The site on this PTS EIIB type-2 domain-containing protein from Eubacteriales posed a problem of mixed chemistry. Aspartates and lysines lay among aliphatic side chains and stretches of loop backbone, so a nanobody had to cover nonpolar surface while compensating any polar groups it took out of water. All structures and binding outcomes described here were computed from models of the two proteins together, and none was measured.

Target sequence: MYKIMTICVNGVGTSIMAKKLVSNSISELGYNIKDIEIDETSFSKVETVSCDLLITTAGLGERIPDSVRSHIDVVTVVNMISGKEKMKEALKPYLEKAANDGLISKK

Starting nanobody: DVQLVESGGGVVQPGGSLRLSCVASGYTSNIRVMGWYRQAPGKEREKVAHIFDAGSIEYADSAKGRFTISRDESKNTVYLQMNSLRPEDTAAYYCRAIVGMFRVVYWGQGTLVTVSS

Computed backbone of the complex, before any changes:
């Protein structure tokens, strides 16, 4: 499973919206969502996160430790719960890399 | 930490079939992707098929409709059923696994497939 984690600042509702936005963006880019797990983490847990790709806002992104960035790809977006075209633009290069590395498949 | 052993290669006539097997041993619980690659003489190694931990399957265009990747219930053995073989399928066939959070790549030693009349 290719694992994506999101850092959202508020509530269960925003977690569900962020997961839906990311999932829909990946599917529209033509990748098989079956191979991809999307979960939420908090910024307070970021030093122990285990995933392939971390999605966060720019303000929190600047605070991601180098120890995390050394083995986890980090993507920053303006809006975690809306703006599908911006999310697709942000994800596209990382999903292309993952597919080229044989970690995910195209539909 | 992971060892891959291929078997089932051989010499067959055009139109024939072969079934390759790849057995993974060692720390196999963290295998994310297994698959088959091939290298014909004078060519670069190319993807044939992948099977993902979640069960998704991906084929190269050259394999679609003729080759089938599958795995056993333990997920430690992966097969490649090759039907309607052509001389251009002649190659060394390699098993590949991607393992763990750091995406370590393991290769088998290869098994030779020769398709000739």
């Amino acid at each position: 499973m290719y694992k994506i984690m999101t850092i959202c600042v508020n509530g269960v509702g925003t977690s569900i919206m962020a997961k839906k936005l990311v999932s829909n963006s990946i599917s529209e880019l033509g990748y098989n969502i079956k191979d991809i797990e999307i979960d939420e983490t908090s910024f307070s847990k970021v030093e122990t996160v285990s995933c392939d790709l971390l999605i966060t806002t720019a303000g929190l992104g600047e605070r991601i430790p180098d120890s995390v960035r050394s083995h986890i790809d980090v993507v920053t977006v303006v809006n975690m719960i809306s703006g599908k075209e911006k999310m697709k633009e942000a994800l596209k290069p990382y999903l292309e890399k993952a597919a080229n590395d044989g970690l995910i498949s195209k539909k | 930490d992971v060892q891959l052993v291929e078997s089932g290669g051989g010499v067959v006539q055009p139109g024939g079939s072969l079934r390759l097997s790849c057995v993974a041993s060692g720390y196999t619980s963290n295998i994310r992707v297994m698959g088959w690659y091939r290298q014909a003489p004078g060519k670069e190694r190319e993807k044939v098929a992948h099977i993902f931990d979640a069960g998704s399957i991906e084929y190269a265009d050259s394999a679609k409709g003729r080759f089938t990747i599958s795995r056993d219930e333990s997920k430690n053995t992966v097969y490649l059923q090759m039907n309607s073989l052509r001389p251009e399928d002649t190659a060394a066939y390699y098993c590949r696994a991607i393992v763990g959070m750091f995406r370590v790549v393991y290769w088998g030693q290869g098994t030779l497939v020769t398709v000739s009349s």

Numbering ran sequentially along each chain, with no antibody scheme. Each design was made from, and compared with, the best sequence so far, called the parent. Mutations were always in the binder, and target residues are identified as such.

## Design 1: F52Y and R103I

F52Y with R103I was predicted to bind far worse than the starting nanobody. Phe52 in CDR2 had rested against target Asp35 and the target loop from Gly102 to Ser105. Arg103 in CDR3 had formed a salt bridge with target Asp52, which isoleucine could not supply. The variant had no reliable pose, so that lost charge was only a plausible cause.

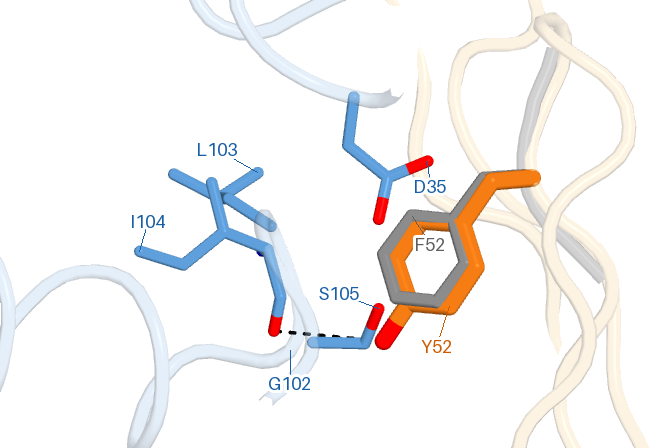
F52Y is shown beside target Asp35 and Gly102 to Ser105, with the old side chain gray, the new one orange and target residues blue. Here and below, any dashes link polar atoms that lie close in one sampled model; the text follows the consensus of the predictions, so the two can differ.

## Design 2: H50Q and D53W

H50Q and D53W came out far behind in the prediction. In the parent's CDR2, His50 had only grazed target Gly102, and Asp53 had grazed target Met1. Such light contacts did not explain the loss, and the new complex could not be modelled with confidence.

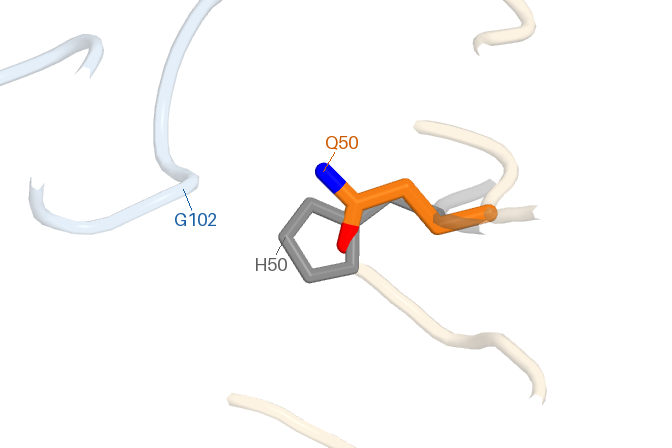
H50Q is shown next to target Gly102.

## Design 3: R32A and S56G

With R32A and S56G, predicted affinity fell steeply. Arg32 in CDR1 had paired with target Asp52, while Ser56 in CDR2 had hydrogen-bonded to target Asn32 and Asp35. No dependable pose emerged, but alanine and glycine lacked the charged and hydroxyl groups that probably helped anchor these loops.

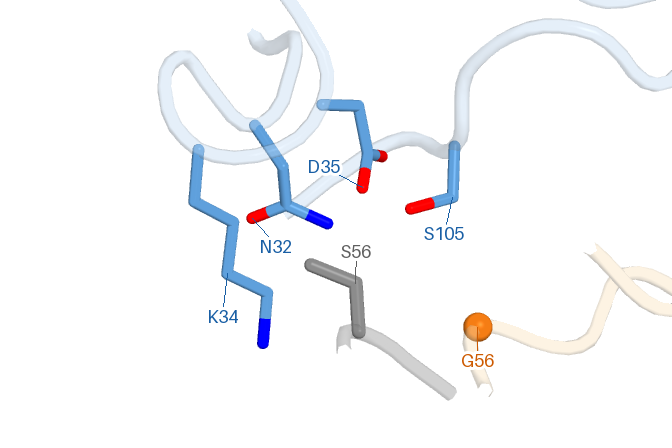
S56G is shown among target Asn32, Lys34, Asp35 and Ser105.

## Design 4: R96D and I98Y

The predicted effect of R96D and I98Y was strongly negative. In CDR3, Arg96 had hydrogen-bonded to the backbone of target Asp101, and Ile98 had leaned on target Leu103. An aspartate placed near the target's own carboxylate may have been repelled, and tyrosine may have fitted poorly, but the variant's placement was too uncertain to tell.

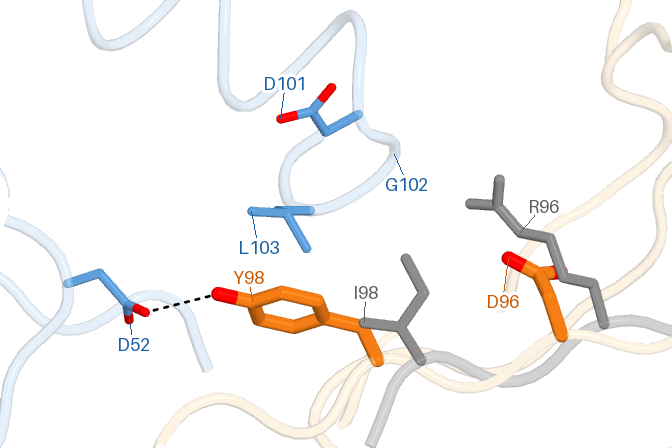
I98Y and R96D are shown with target Asp52 and Asp101 to Leu103.

## Design 5: V33I and F52M

V33I together with F52M was expected to hurt binding badly. Val33 in CDR1 had just reached target Gly102 and Leu103, on the loop that Phe52 also contacted. Both mutations preserved hydrophobic character, which hinted that shape mattered here, although no trustworthy pose was available to show how.

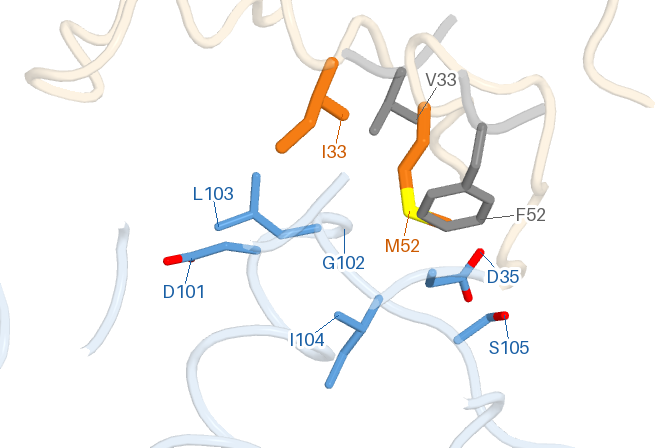
F52M and V33I are shown with target Asp35 and Asp101 to Ser105.

## Design 6: F52A and F102R

The design carrying F52A and F102R was predicted to bind better and became the parent. Ala52 gave up the ring's broad contact and only brushed target Gly102 and Leu103. Other binder residues closed in: Arg32 packed against target Leu103, and Val33 and His50 against target Gly102, although Ile98 left target Leu103. Removing the ring may have let CDR1 and CDR2 settle onto this loop.

In CDR3, Arg102 lay against target His71, as phenylalanine had, and added positive charge near an acidic part of the site. Either mutation could have supplied the gain.

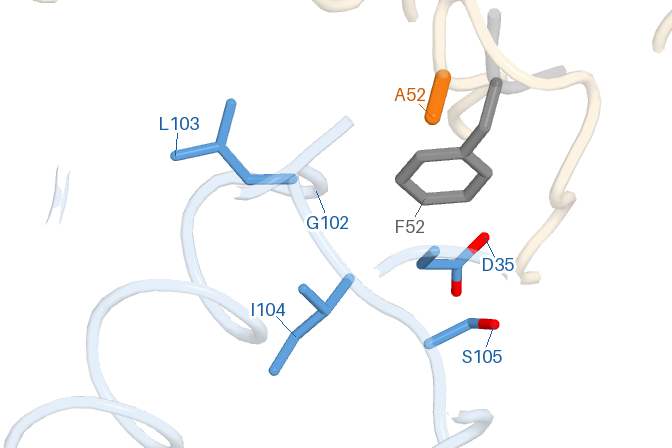
F52A is shown against target Asp35 and Gly102 to Ser105.

## Design 7: S56P and R103Y

S56P and R103Y fell far behind the new parent in the prediction. Pro56 contacted target Asp35 and Leu103 to Ser105, but could not donate serine's hydrogen bond to that aspartate. Tyr103 lay against target Lys97, Asp101 and Leu103, removing arginine's like-charge approach to the lysine but also its salt bridge to target Asp52. The added packing apparently did not repay the lost polar bonds.

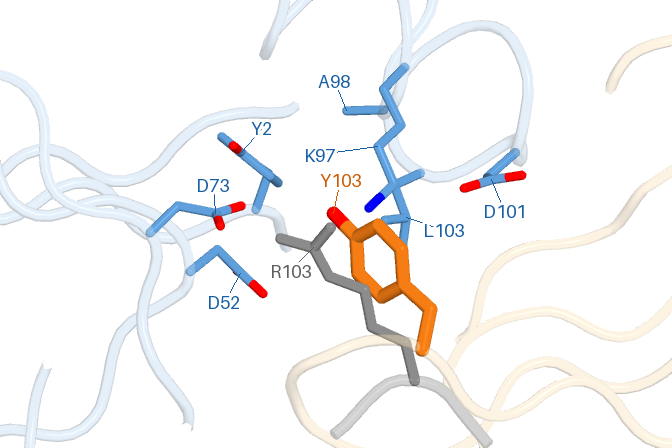
R103Y is shown with target residues including Asp52, Lys97, Asp101 and Leu103.

## Design 8: R102G and V104D

Predicted affinity fell with R102G and V104D. Where Arg102 had packed against target His71, glycine only skimmed that residue and target Asp52. Position 104 made no consistent contact before or after. Elsewhere, Ser56 lost its hydrogen bond to target Asp35, and Arg103 its salt bridge to target Asp52. A more flexible, less positive CDR3 may have unsettled contacts beyond the mutated residues.

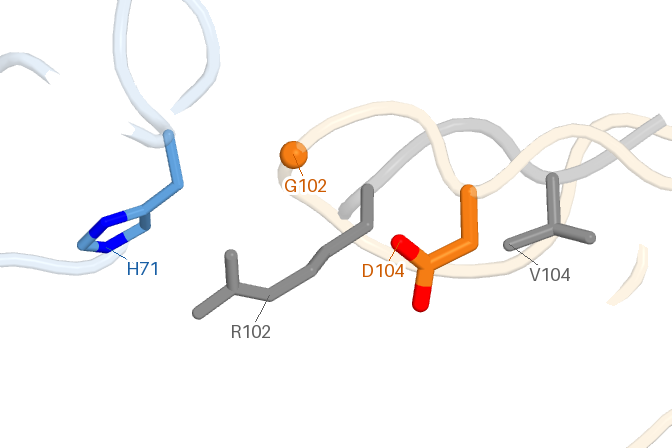
R102G and V104D are shown with target His71.

## Design 9: D53S and R103Y

D53S combined with R103Y was predicted to bind much worse. Asp53 had held no lasting contact in the parent, whereas Arg103 had bridged to target Asp52. The variant could not be placed confidently. A second large loss with Tyr103 cast suspicion on the missing arginine without isolating it.

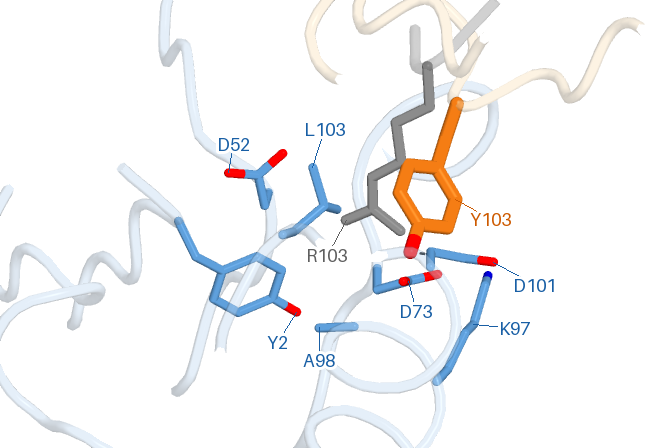
R103Y is shown near target Tyr2, Asp52, Asp73, Lys97 and Leu103.

## Design 10: R32K and R103H

R32K and R103H had a negative predicted effect. Lys32 kept arginine's contacts: a hydrogen bond to the backbone of target Met1, a salt bridge with target Asp52 and packing against target Leu103. His103 still touched that leucine but offered target Asp52 a hydrogen bond in place of a salt bridge. Binder Met101 also shifted from target Asp52 to target Ser50. Histidine being mostly neutral, weaker charge pairing was a reasonable explanation.

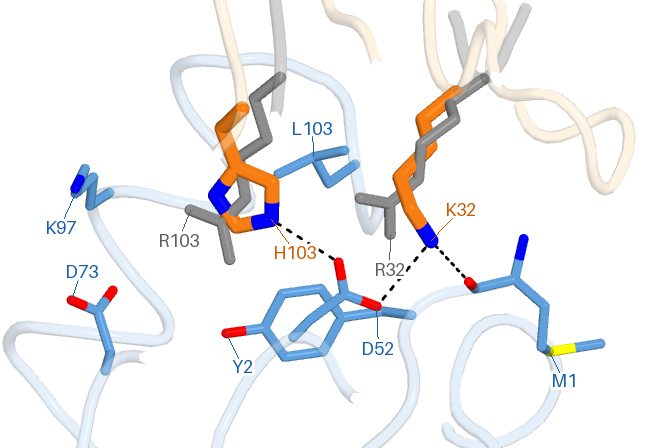
R103H and R32K are shown with target residues including Met1, Asp52, Lys97 and Leu103.

## Design 11: A52V and R103Y

With A52V and R103Y, predicted affinity dropped sharply. Valine added a branched side chain where Ala52 had lightly met target Gly102 and Leu103, and tyrosine again removed a charged partner of target Asp52. The pose was unreliable, and since Tyr103 had accompanied large losses before, little could be concluded about valine.

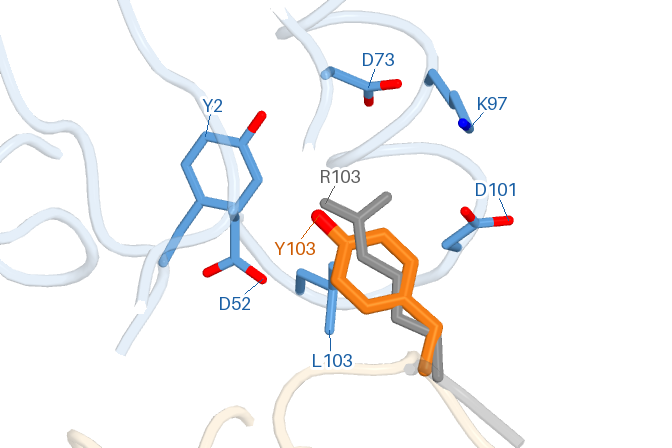
R103Y is shown amid target Tyr2, Asp52, Asp73, Lys97, Asp101 and Leu103.

## Design 12: R32L and S56M

R32L and S56M were expected to hurt binding greatly. Leu32 lost arginine's bonds to target Met1 and Asp52 and scarcely reached target Leu103. Met56 rested on target Ser105 instead of hydrogen-bonding to target Asp35. Arg103 picked up the backbone of target Met1, but binder Met101 came away from target Cys51 and Asp52. Nonpolar side chains seemed poor replacements opposite these carboxylates.

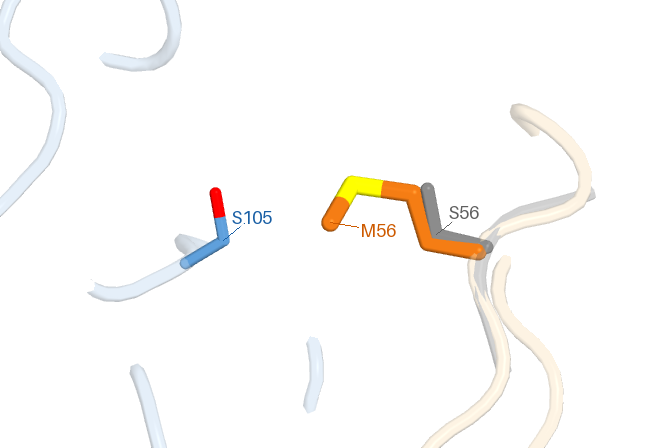
S56M is shown by target Ser105, with the old binder laid onto the new pose.

## Design 13: R32Y and S56R

R32Y with S56R came out behind in the prediction. Arg56 made a salt bridge with target Asp35, hydrogen-bonded to the backbone of target Gly102 and Leu103, and touched target Ser105. Tyr32, like leucine, kept only a faint contact with target Leu103, and binder Arg103 and Met101 shifted as in Design 12. The new bonds at position 56 may have partly offset the loss of Arg32.

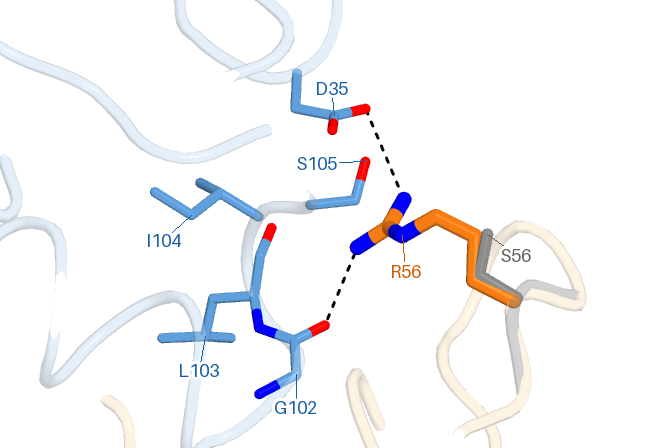
S56R is shown with target Asp35 and Gly102 to Ser105, with the old binder superposed on the new pose.

## Design 14: H50Y and D53E

The H50Y and D53E design was predicted to bind worse. Tyr50 kept histidine's packing against target Gly102 and added a hydrogen bond to the backbone of target Ala99. Glu53 bonded to the backbone of target Met1, where Asp53 had made no steady contact. These gains did not explain the outcome, though a hydrogen bond between proteins often merely replaces one with water.

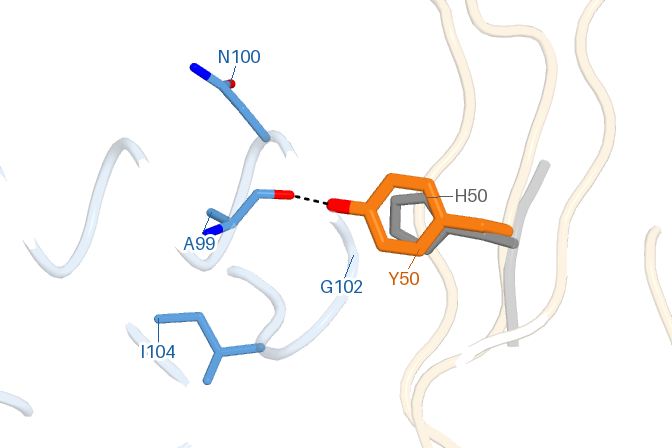
H50Y is shown beside target Ala99, Asn100, Gly102 and Ile104.

## Design 15: R96I and I98W

For R96I and I98W, the predicted effect was large and negative. In this parent both positions had converged on target Asp101, Arg96 through a salt bridge and Ile98 through packing. No convincing pose was found. Removing the aspartate's countercharge while adding a bulky indole nearby plausibly disfavored the complex.

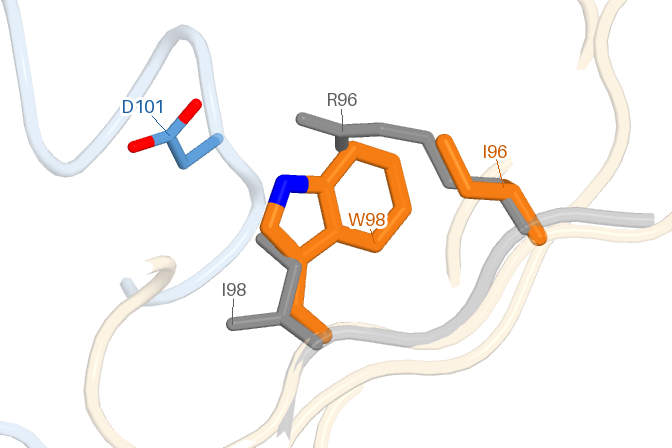
I98W and R96I are shown at target Asp101, with the variant laid onto the parent's pose.

## Design 16: S56R and R96Y

S56R and R96Y lowered predicted affinity. Tyr96 made only glancing contact with target Asp101, in place of a salt bridge. Arg56 lost serine's hydrogen bond to target Asp35 and merely brushed target Ser105. The network it had formed in Design 13 did not recur, suggesting that this long side chain's contacts depended on the rest of the binder.

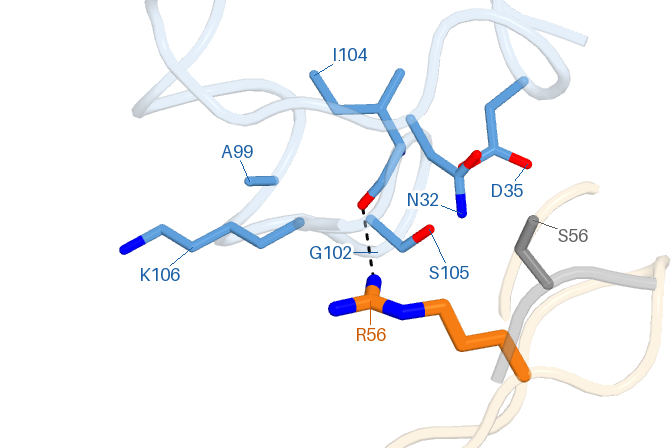
S56R is shown with target residues including Asn32, Asp35 and Ser105.

## Design 17: A52N and A54V

With A52N and A54V, predicted affinity rose greatly, and this design became the parent. Where alanine had hardly met the target loop, Asn52 hydrogen-bonded to target Asp35 and the backbone of target Leu103. Val54 turned a marginal contact with target Asp35 into packing. A compact amide seemed well suited to linking a carboxylate and a backbone group, while valine may have improved the fit beside it. Their contributions were not separated.

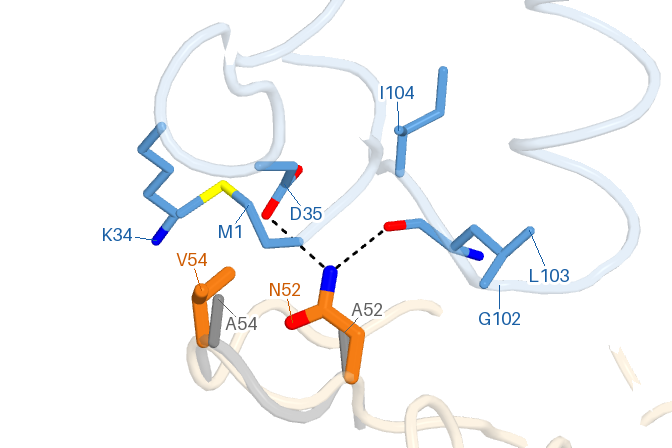
A52N and A54V are shown with target Met1, Lys34, Asp35 and Gly102 to Ile104.

## Design 18: N52F and M101K

N52F and M101K came out far behind that parent in the prediction. Restoring phenylalanine removed the amide that had bonded to target Asp35 and Leu103, and lysine introduced a charge where Met101 in CDR3 had lain against target Cys51 and Asp52. The modelled pose was uncertain, and either change could have been responsible.

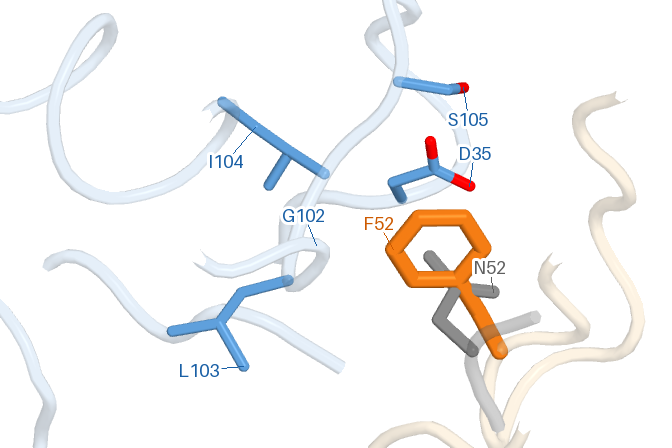
N52F is shown facing target Asp35 and Gly102 to Ser105.

## What the target wanted

Design 17 was the best overall, carrying F52N, A54V and F102R relative to the start. It was predicted to bind far better than the starting nanobody, and its interface was modelled with confidence.

Final sequence: DVQLVESGGGVVQPGGSLRLSCVASGYTSNIRVMGWYRQAPGKEREKVAHINDVGSIEYADSAKGRFTISRDESKNTVYLQMNSLRPEDTAAYYCRAIVGMRRVVYWGQGTLVTVSS

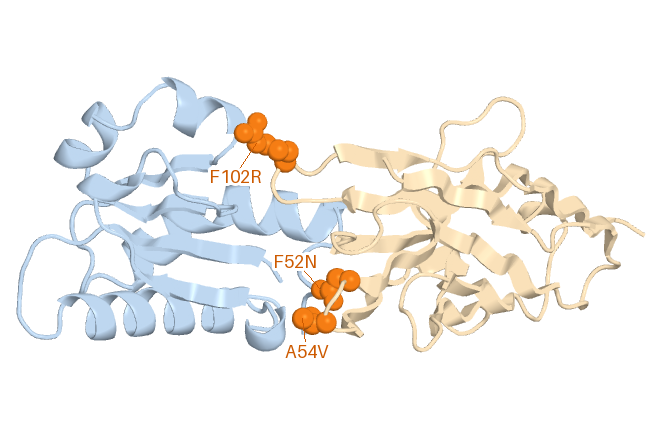
The whole final complex is shown with the target pale blue, the binder pale orange and the side chains that differ from the start as orange spheres.

The predictions favored a binder that gave the target's aspartates suitable partners. Arginines at binder positions 32 and 103 paired with target Asp52, and one at 96 paired with target Asp101. Around target Asp35, the favored combination was compact hydrogen-bonding side chains at 52 and 56, asparagine and serine, with a small hydrophobic valine at 54.

Packing surrounded these polar anchors in the final model: Val33 and His50 on target Gly102, Ile98 on target Asp101, Met101 on target Cys51 and Asp52, and Arg102 on target His71. Framework Lys47 added hydrogen bonds to target Asn100, and Asp53 bonded to the backbone of target Met1.

Because mutations came in pairs, preferences at single positions remained inferences. Within that limit, the predictions argued against replacing the salt-bridging arginines, putting large side chains at 52, exchanging the serine at 56, or adding aromatic bulk at 50, 53 or 98. They particularly disfavored trading a bond to a target aspartate for extra nonpolar contact.